Target, an integrase from Rhizobium (possibly a single domain), whose residues carry no prefix: MSNPLTWRDDIYRRLAKSGAVDVGAVYPPKAGGRLWRWRIWLTASGTKAEGTSGTEAEAQRRVEERFQQFLTAASLSPSGSD

Starting antibody Fv, with heavy (H:) and light (L:) chains each numbered sequentially: VH: QVQLQESGPGLVAPSQSLSITCTVSGFSLTDHYVNWVRQPPGKGLEWLGMINSDGTTSYNSALKSRLSISKDNSKSQVFLKMNSLHTDDTARYYCARSIFSGLDYWGQGTTLTVSS VL: DIVLTQSPASLSASVGETVTITCRASGNIDSRLAWYQQKQGKSPQLLVYYASNLADGVPSRFSGSGSGTQYSLKINSLQPDDFGSYYCQHSYKPPFTFGGGTKLEIK

Folding the sequences together gives this model.
Amino acid sequence: MSNPLTWRDDIYRRLAKSGAVDVGAVYPPKAGGRLWRWRIWLTASGTKAEGTSGTEAEAQRRVEERFQQFLTAASLSPSGSD
Amino acid sequence: QVQLQESGPGLVAPSQSLSITCTVSGFSLTDHYVNWVRQPPGKGLEWLGMINSDGTTSYNSALKSRLSISKDNSKSQVFLKMNSLHTDDTARYYCARSIFSGLDYWGQGTTLTVSS
Amino acid sequence: DIVLTQSPASLSASVGETVTITCRASGNIDSRLAWYQQKQGKSPQLLVYYASNLADGVPSRFSGSGSGTQYSLKINSLQPDDFGSYYCQHSYKPPFTFGGGTKLEIK
């Protein structure tokens, strides 16, 4: 499965990019917590736009999954899709 | 391997200007912030400023009239310029990469001596 | 500007002891605080980011805690390799100031 998102640092979070557009973020656990948090700003109707995961990598995968669900629901193709 | 390495003039006279180059490898300047930090001999750490992935900058309030940070993404270089040097600017100068409210990789630093 | 007040300024302790270094911010920094260790003649090394997350390779005997304006770095079972200087830094809003440092000496 191709991954159209790349990631950039934003001091306290890491942002998911589709080309030049920021579409989501992951956040490290706050003091006292162990869970990474993730958020996406565009999502398919009926899917969650935020959640938690045990690792940064899992949190990033959640954002990527939601972005794919958004593209499918919007009838769009990601850049570099096979 | 993420690496940062500073290079600068070593010795500069008062009232002159400083230019230090930070060369980075193992990451892209379009994806990460780079910070400048200095440490006078025997003293603590002082944040000087940063340049974010889109080229916007922030500076230490006390020094901002004398500081300029810029970069060249294609050369993987970040530049620190400081005007009107004082002997109090004698320090080791570091560049460092940001991650999640921390500076995870630091250069070895380069020493600037400001002496008449 | 947000000022970080670090205490103690210096500290002597024996191998095997537990020590705590504190960092107090002049305003809320929302857990956007890092801790660094610096050994003589070396670059600083990140220990803790975002108040409580250990950087890669940092032993679990280090821990960070706190919220709001009050933060701590705890070192359990001090080892000879732990001596040096420790700094806190916030990244809530520029300027991203450092604390004044704590020099830890091992008896």

All structures and effects described here came from structure prediction, not measurement, and real binding may differ.

## Variant 1

Arginine in place of H:Tyr33, with tryptophan in place of L:Arg32, ranked far lower than the starting design. In CDR-H1, H:Tyr33 had lain against the target's Asp9, Asp10 and Ile11 and hydrogen-bonded to Asp10, while L:Arg32 in CDR-L1 had rested on Tyr12. The variant could not be placed reliably, so no new contacts explained the loss.

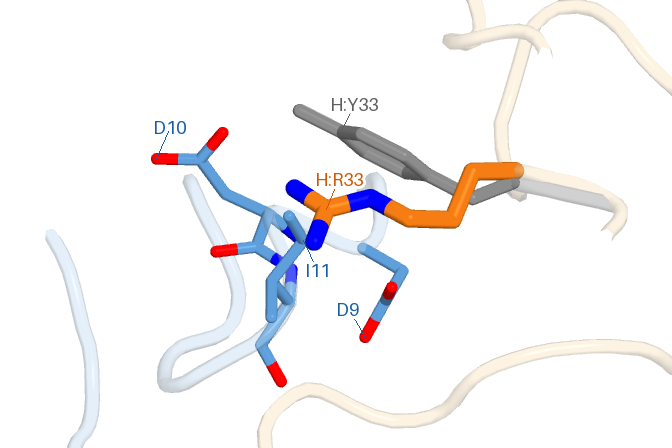
Arginine in place of H:Tyr33, laid onto the earlier pose near Asp9, Asp10 and Ile11, with the old side chain gray, the new one orange and target residues blue. These views use one predicted model apiece and draw its polar contacts as dashes; the text follows the consensus of the predictions, so the two can differ.

## Variant 2

Glutamate in place of H:Asp31 and valine in place of H:Ser101 were computed to be unfavorable. H:Asp31 had touched Arg8 and formed a salt bridge with Lys17. Its backbone had hydrogen-bonded to that of Asp9, as the backbone of H:Ser101 in CDR-H3 had to Ile11. No dependable pose emerged, leaving the cause open and the starting design as incumbent.

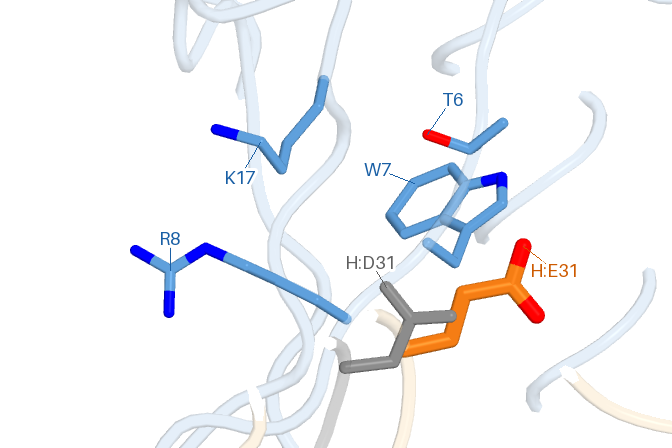
Glutamate in place of H:Asp31, with Thr6, Trp7, Arg8 and Lys17.

## Variant 3

With asparagine in place of H:Asp31 and leucine in place of H:Ser98, the design came out ahead in the prediction and became the incumbent. H:Asn31 gave up the Lys17 salt bridge but kept the Arg8 contact and the backbone bond to Asp9. In CDR-H3, serine had only grazed Asp9, whereas leucine settled against Ile11, a plausible hydrophobic gain. H:Ile99 also reached Asp9, and L:Phe96 drew away from Ile11.

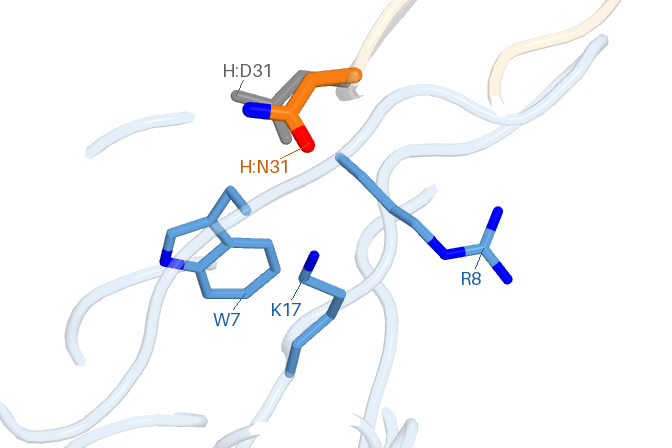
Asparagine in place of H:Asp31, with Trp7, Arg8 and Lys17.

## Variant 4

Tyrosine in place of H:His32, together with lysine in place of H:Ile99, was predicted to bind more tightly, and both were carried forward. Both old residues had touched Asp9, the histidine with a hydrogen bond. H:Tyr32 instead lay against Arg14 and hydrogen-bonded to it, while H:Lys99 formed a salt bridge with Glu56 on a target helix. These new polar pairings apparently outweighed the old ones and the loss of the bond from H:Tyr33 to Asp10.

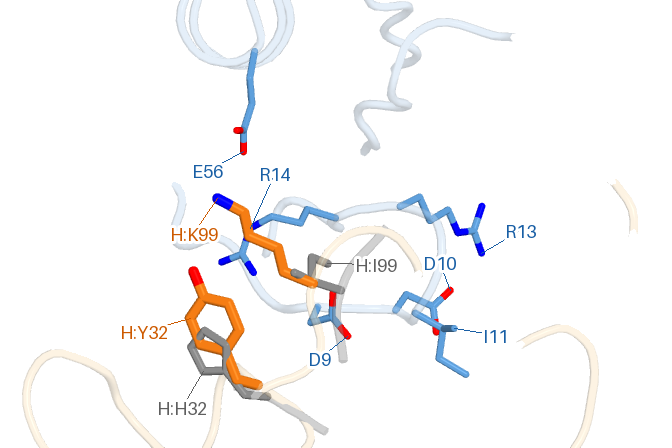
Lysine in place of H:Ile99 and tyrosine in place of H:His32, with Asp9, Asp10, Ile11, Arg13, Arg14 and Glu56.

## Variant 5

Arginine in place of H:Lys99 and tryptophan in place of L:Tyr50 were expected to reduce affinity, and the incumbent stayed. Arginine preserved the Glu56 salt bridge but brought its charge close to Arg14. In CDR-L2, tryptophan kept the tyrosine's contacts with Tyr12 and Pro28 and added a hydrogen bond to the Tyr12 backbone, while L:Tyr49 reached Pro28. Repulsion between the arginines may have outweighed those gains.

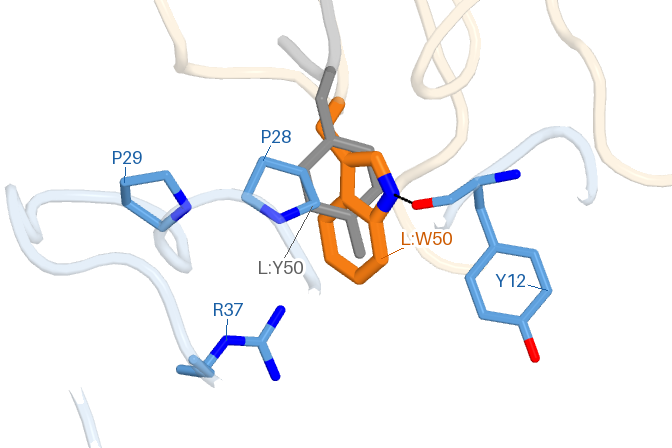
Tryptophan in place of L:Tyr50, with Tyr12, Pro28, Pro29 and Arg37.

## Variant 6

The ranking hardly moved with histidine in place of H:Leu98 and leucine in place of L:Tyr50, and neither was kept. Histidine still met Ile11 and added a hydrogen bond to Asp9. Leucine covered Tyr12 and Pro28 as tyrosine had, suggesting that this spot did not require an aromatic ring. Further contacts, including H:Asn31 with Trp7 and L:Tyr49 with Pro28, brought no net benefit.

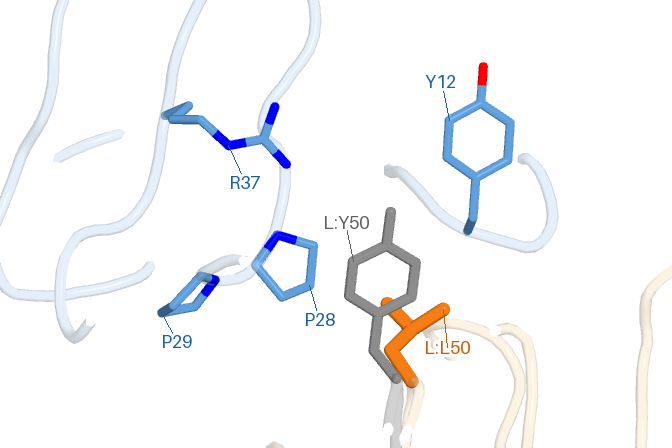
Leucine in place of L:Tyr50, with Tyr12, Pro28, Pro29 and Arg37.

## Variant 7

Leucine in place of H:Asn31, with histidine in place of H:Tyr33, ranked higher and became the incumbent. Leucine retained the backbone bond to Asp9 and leaned on Arg8, a contact that asparagine had by then lost. The aliphatic stretch of an arginine can suit such a nonpolar neighbor. Histidine touched Asp9 and Ile11 just as tyrosine had, so the visible change lay at H:31, though neither replacement was tested alone.

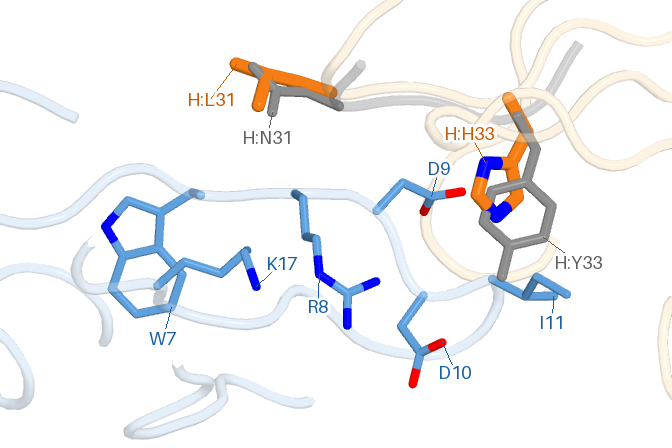
Leucine in place of H:Asn31 and histidine in place of H:Tyr33, with Trp7, Arg8, Asp9, Asp10, Ile11 and Lys17.

## Variant 8

Threonine in place of H:Ser53 and glycine in place of H:Ser101 were computed to be about neutral and were not adopted. In CDR-H2, serine had skimmed Asp9, and threonine only skimmed Arg8 and Asp9. Glycine maintained the backbone bond to Ile11, which needs no side chain. L:Tyr50 lost touch with Tyr12 at no evident net cost.

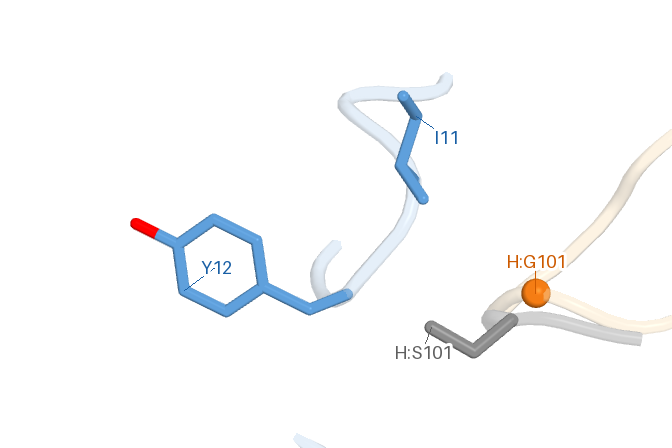
Glycine in place of H:Ser101, with Ile11 and Tyr12.

## Variant 9

A design with alanine in place of H:Ser101 and leucine in place of L:Phe96 came out behind the incumbent in the prediction. Alanine held the backbone bond to Ile11 and added contact with Tyr12. In CDR-L3, phenylalanine had brushed Ile11, whereas leucine made no lasting contact. These small changes did not clearly explain the decline.

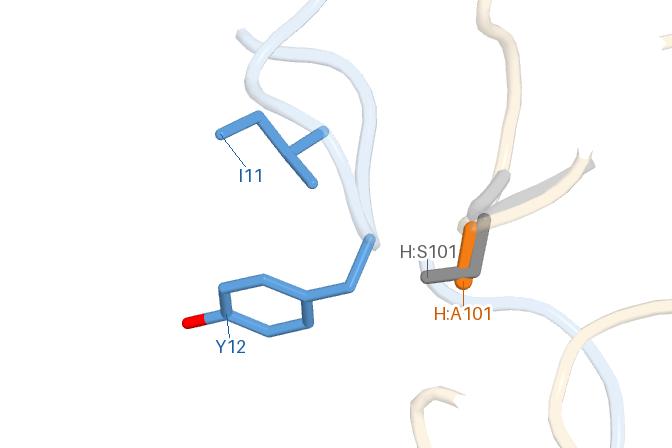
Alanine in place of H:Ser101, with Ile11 and Tyr12.

## Variant 10

Isoleucine in place of H:Lys99, combined with glycine in place of H:Ser101, was predicted to bind much more weakly. Isoleucine still lay against Arg14 but could not form the Glu56 salt bridge, and a new backbone hydrogen bond from H:Phe100 to Asp9 did not compensate. Glycine again kept the Ile11 bond, and L:Tyr50 again left Tyr12. Since variant 8 had tolerated both, losing the lysine was the likely cause.

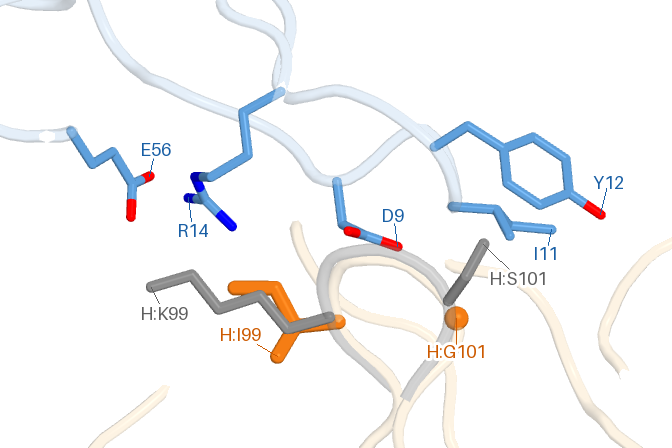
Isoleucine in place of H:Lys99 and glycine in place of H:Ser101, with Asp9, Ile11, Tyr12, Arg14 and Glu56.

## Variant 11

Tyrosine in place of H:His33 and threonine in place of H:Ser53 left the expected affinity essentially unchanged, and the incumbent stood. Either ring at H:33 covered Asp9 and Ile11, and H:53 merely traded a faint contact with Asp9 for one with Arg8. That tyrosine could return so easily suggested that H:Leu31 had supplied most of the gain in variant 7.

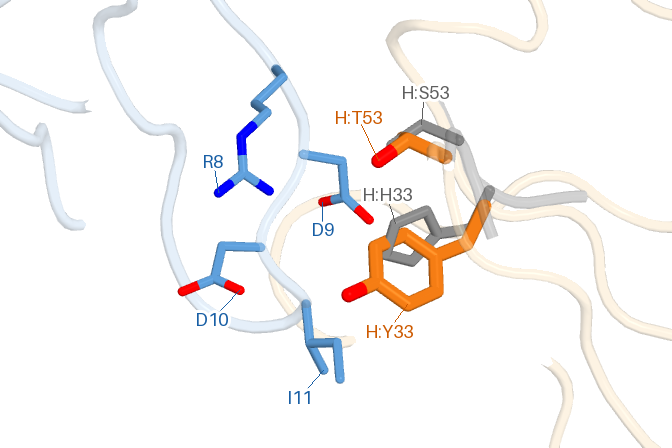
Tyrosine in place of H:His33 and threonine in place of H:Ser53, with Arg8, Asp9, Asp10 and Ile11.

## Variant 12

Valine in place of L:Arg32 and tyrosine in place of L:Ser91 were computed to be strongly unfavorable. Valine still touched Tyr12, and the bulkier L:Tyr91 in CDR-L3 made only glancing contact with Ile11, like the serine, and with Tyr12. The pose shifted, however. H:Phe100 and L:Tyr92 gained Tyr12 and H:Met50 gained Ile11, but H:Leu31 lost Arg8 and its backbone bond to Asp9, and H:Tyr32 lost its bond to Arg14. Loosening CDR-H1 probably cost more than the new packing returned.

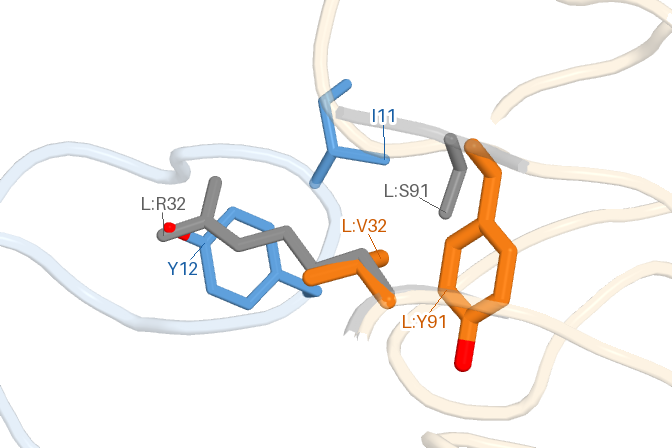
Valine in place of L:Arg32 and tyrosine in place of L:Ser91, with Ile11 and Tyr12, the old binder laid onto the new pose.

## Variant 13

With asparagine in place of H:Leu98 and asparagine in place of H:Phe100, the design came out level in the prediction and did not displace the incumbent. H:Asn100 kept the backbone bond to Ile11 and the contacts with Pro28 and Trp36, but lacked the ring's reach to Arg13, Arg14 and Glu56. H:Asn98 exchanged nonpolar contact with Ile11 for hydrogen bonds to Asp9 and the Ile11 backbone. Together with new backbone bonds from CDR-H1 to Asp9 and Arg14, these may have offset the lost packing.

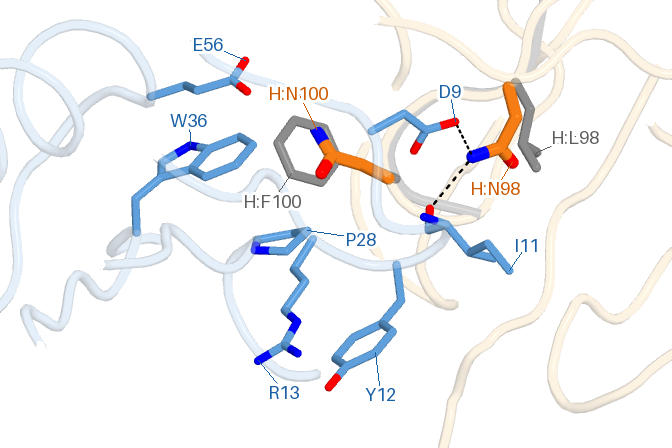
Asparagine in place of both H:Phe100 and H:Leu98, with Asp9, Ile11, Tyr12, Arg13, Pro28, Trp36 and Glu56.

## Variant 14

Glutamate in place of H:Tyr32, with methionine in place of L:Ser52, ranked lower than the incumbent. Glutamate replaced the tyrosine's hydrogen bond and packing at Arg14 with a salt bridge, but sat near the like-charged Asp9, and H:Lys99 now lay close to the charge of Arg14. In CDR-L2, methionine extended the serine's Ala31 contact to Lys30. The repulsions offered the likelier explanation.

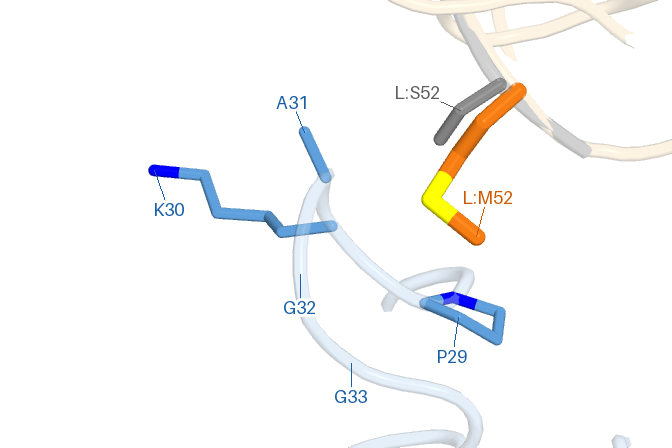
Methionine in place of L:Ser52, with Pro29, Lys30, Ala31, Gly32 and Gly33.

## Variant 15

Lysine in place of H:Tyr32 and tyrosine in place of L:Phe96 were expected to reduce affinity sharply. Mirroring the glutamate, lysine formed a salt bridge with Asp9 but approached the positive Arg14. H:Lys99 also neared that charge and lost its bridge to Glu56. L:Tyr96 stayed marginal at Ile11, and gains by H:His33 at Asp9 and H:Met50 at Ile11 did not compensate. Lying between opposite charges, H:32 seemed best left neutral.

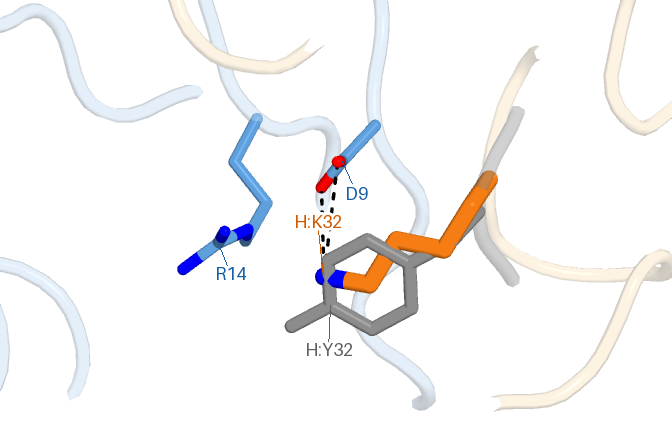
Lysine in place of H:Tyr32, with Asp9 and Arg14.

## Variant 16

The design carrying arginine in place of H:His33 and methionine in place of L:Tyr49 came out far behind in the prediction. Histidine had covered Asp9 and Ile11, while the framework tyrosine had only brushed Pro28 and Trp36. No trustworthy pose was obtained. As variant 1 had fared similarly, arginine at H:33 was the shared suspect, despite the acidic residues nearby.

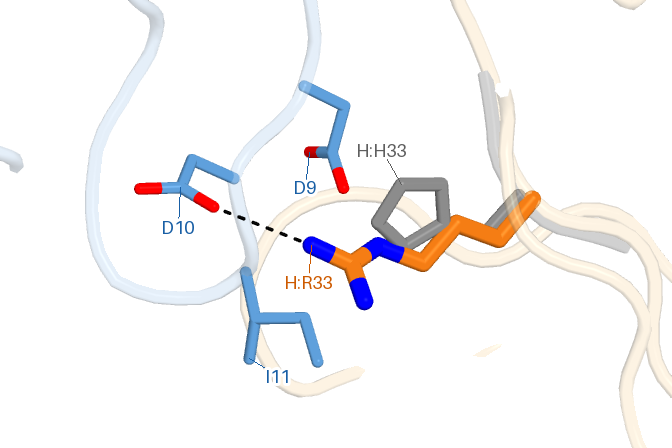
Arginine in place of H:His33, with Asp9, Asp10 and Ile11.

## Variant 17

Alanine in place of H:Ser53 and tyrosine in place of L:Arg32 were predicted to bind far more weakly. Alanine met Arg8 where serine had grazed Asp9, and tyrosine added Ile11 to the arginine's Tyr12 contact. H:Phe100 also gained Tyr12, while H:His33 lost Asp9. The contacts did not account for so large a drop, but every variant lacking L:Arg32 had ranked far lower.

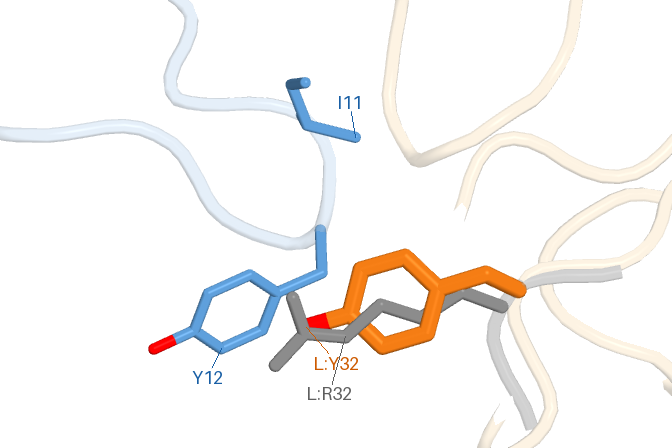
Tyrosine in place of L:Arg32, with Ile11 and Tyr12.

## The resulting design

Variant 7 was the best overall and ranked far higher than the start, with a moderately confident predicted interface. It carried H:Leu31, H:Tyr32, H:His33, H:Leu98 and H:Lys99, with the light chain unchanged.

Its sequence: VH: QVQLQESGPGLVAPSQSLSITCTVSGFSLTLYHVNWVRQPPGKGLEWLGMINSDGTTSYNSALKSRLSISKDNSKSQVFLKMNSLHTDDTARYYCARLKFSGLDYWGQGTTLTVSS VL: DIVLTQSPASLSASVGETVTITCRASGNIDSRLAWYQQKQGKSPQLLVYYASNLADGVPSRFSGSGSGTQYSLKINSLQPDDFGSYYCQHSYKPPFTFGGGTKLEIK

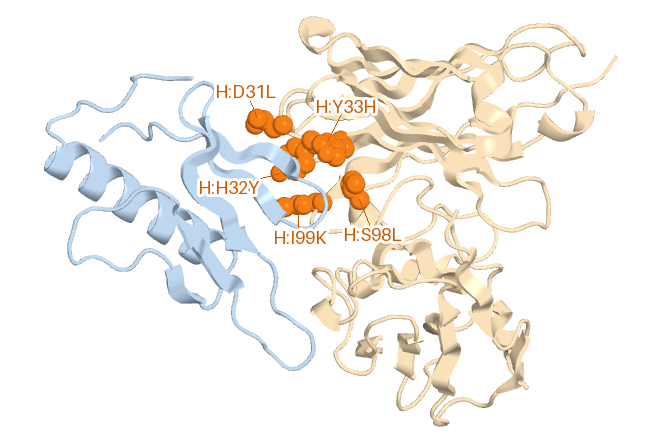
The whole final complex, with the target pale blue, the binder pale orange and side chains that differ from the start as orange spheres.

## What the predictions favored

CDR-H1 and CDR-H3 carried most of the interface, with backbone hydrogen bonds from H:31 to Asp9 and from H:100 and H:101 to Ile11. The predictions favored leucine at H:31 against Arg8, a neutral tyrosine at H:32 bonding to Arg14, and histidine or tyrosine at H:33 over Asp9 and Ile11. The best-supported side chain was lysine at H:99, paired with Glu56.

Leucine at H:98 and phenylalanine at H:100 supplied packing, though a pair of asparagines did about as well, and H:101 suited serine or glycine. On the light chain, the predictions favored keeping L:Arg32 against Tyr12 and accepted tyrosine or leucine at L:50 by Pro28, with L:Ser52 and L:Asn53 meeting Ala31 and Pro29.

Because replacements came in pairs, the warnings remained inferences. The predictions argued against either charge at H:32, arginine at H:33, arginine or isoleucine at H:99, replacing L:Arg32, and extra packing around Tyr12 that came at the expense of the CDR-H1 hydrogen bonds.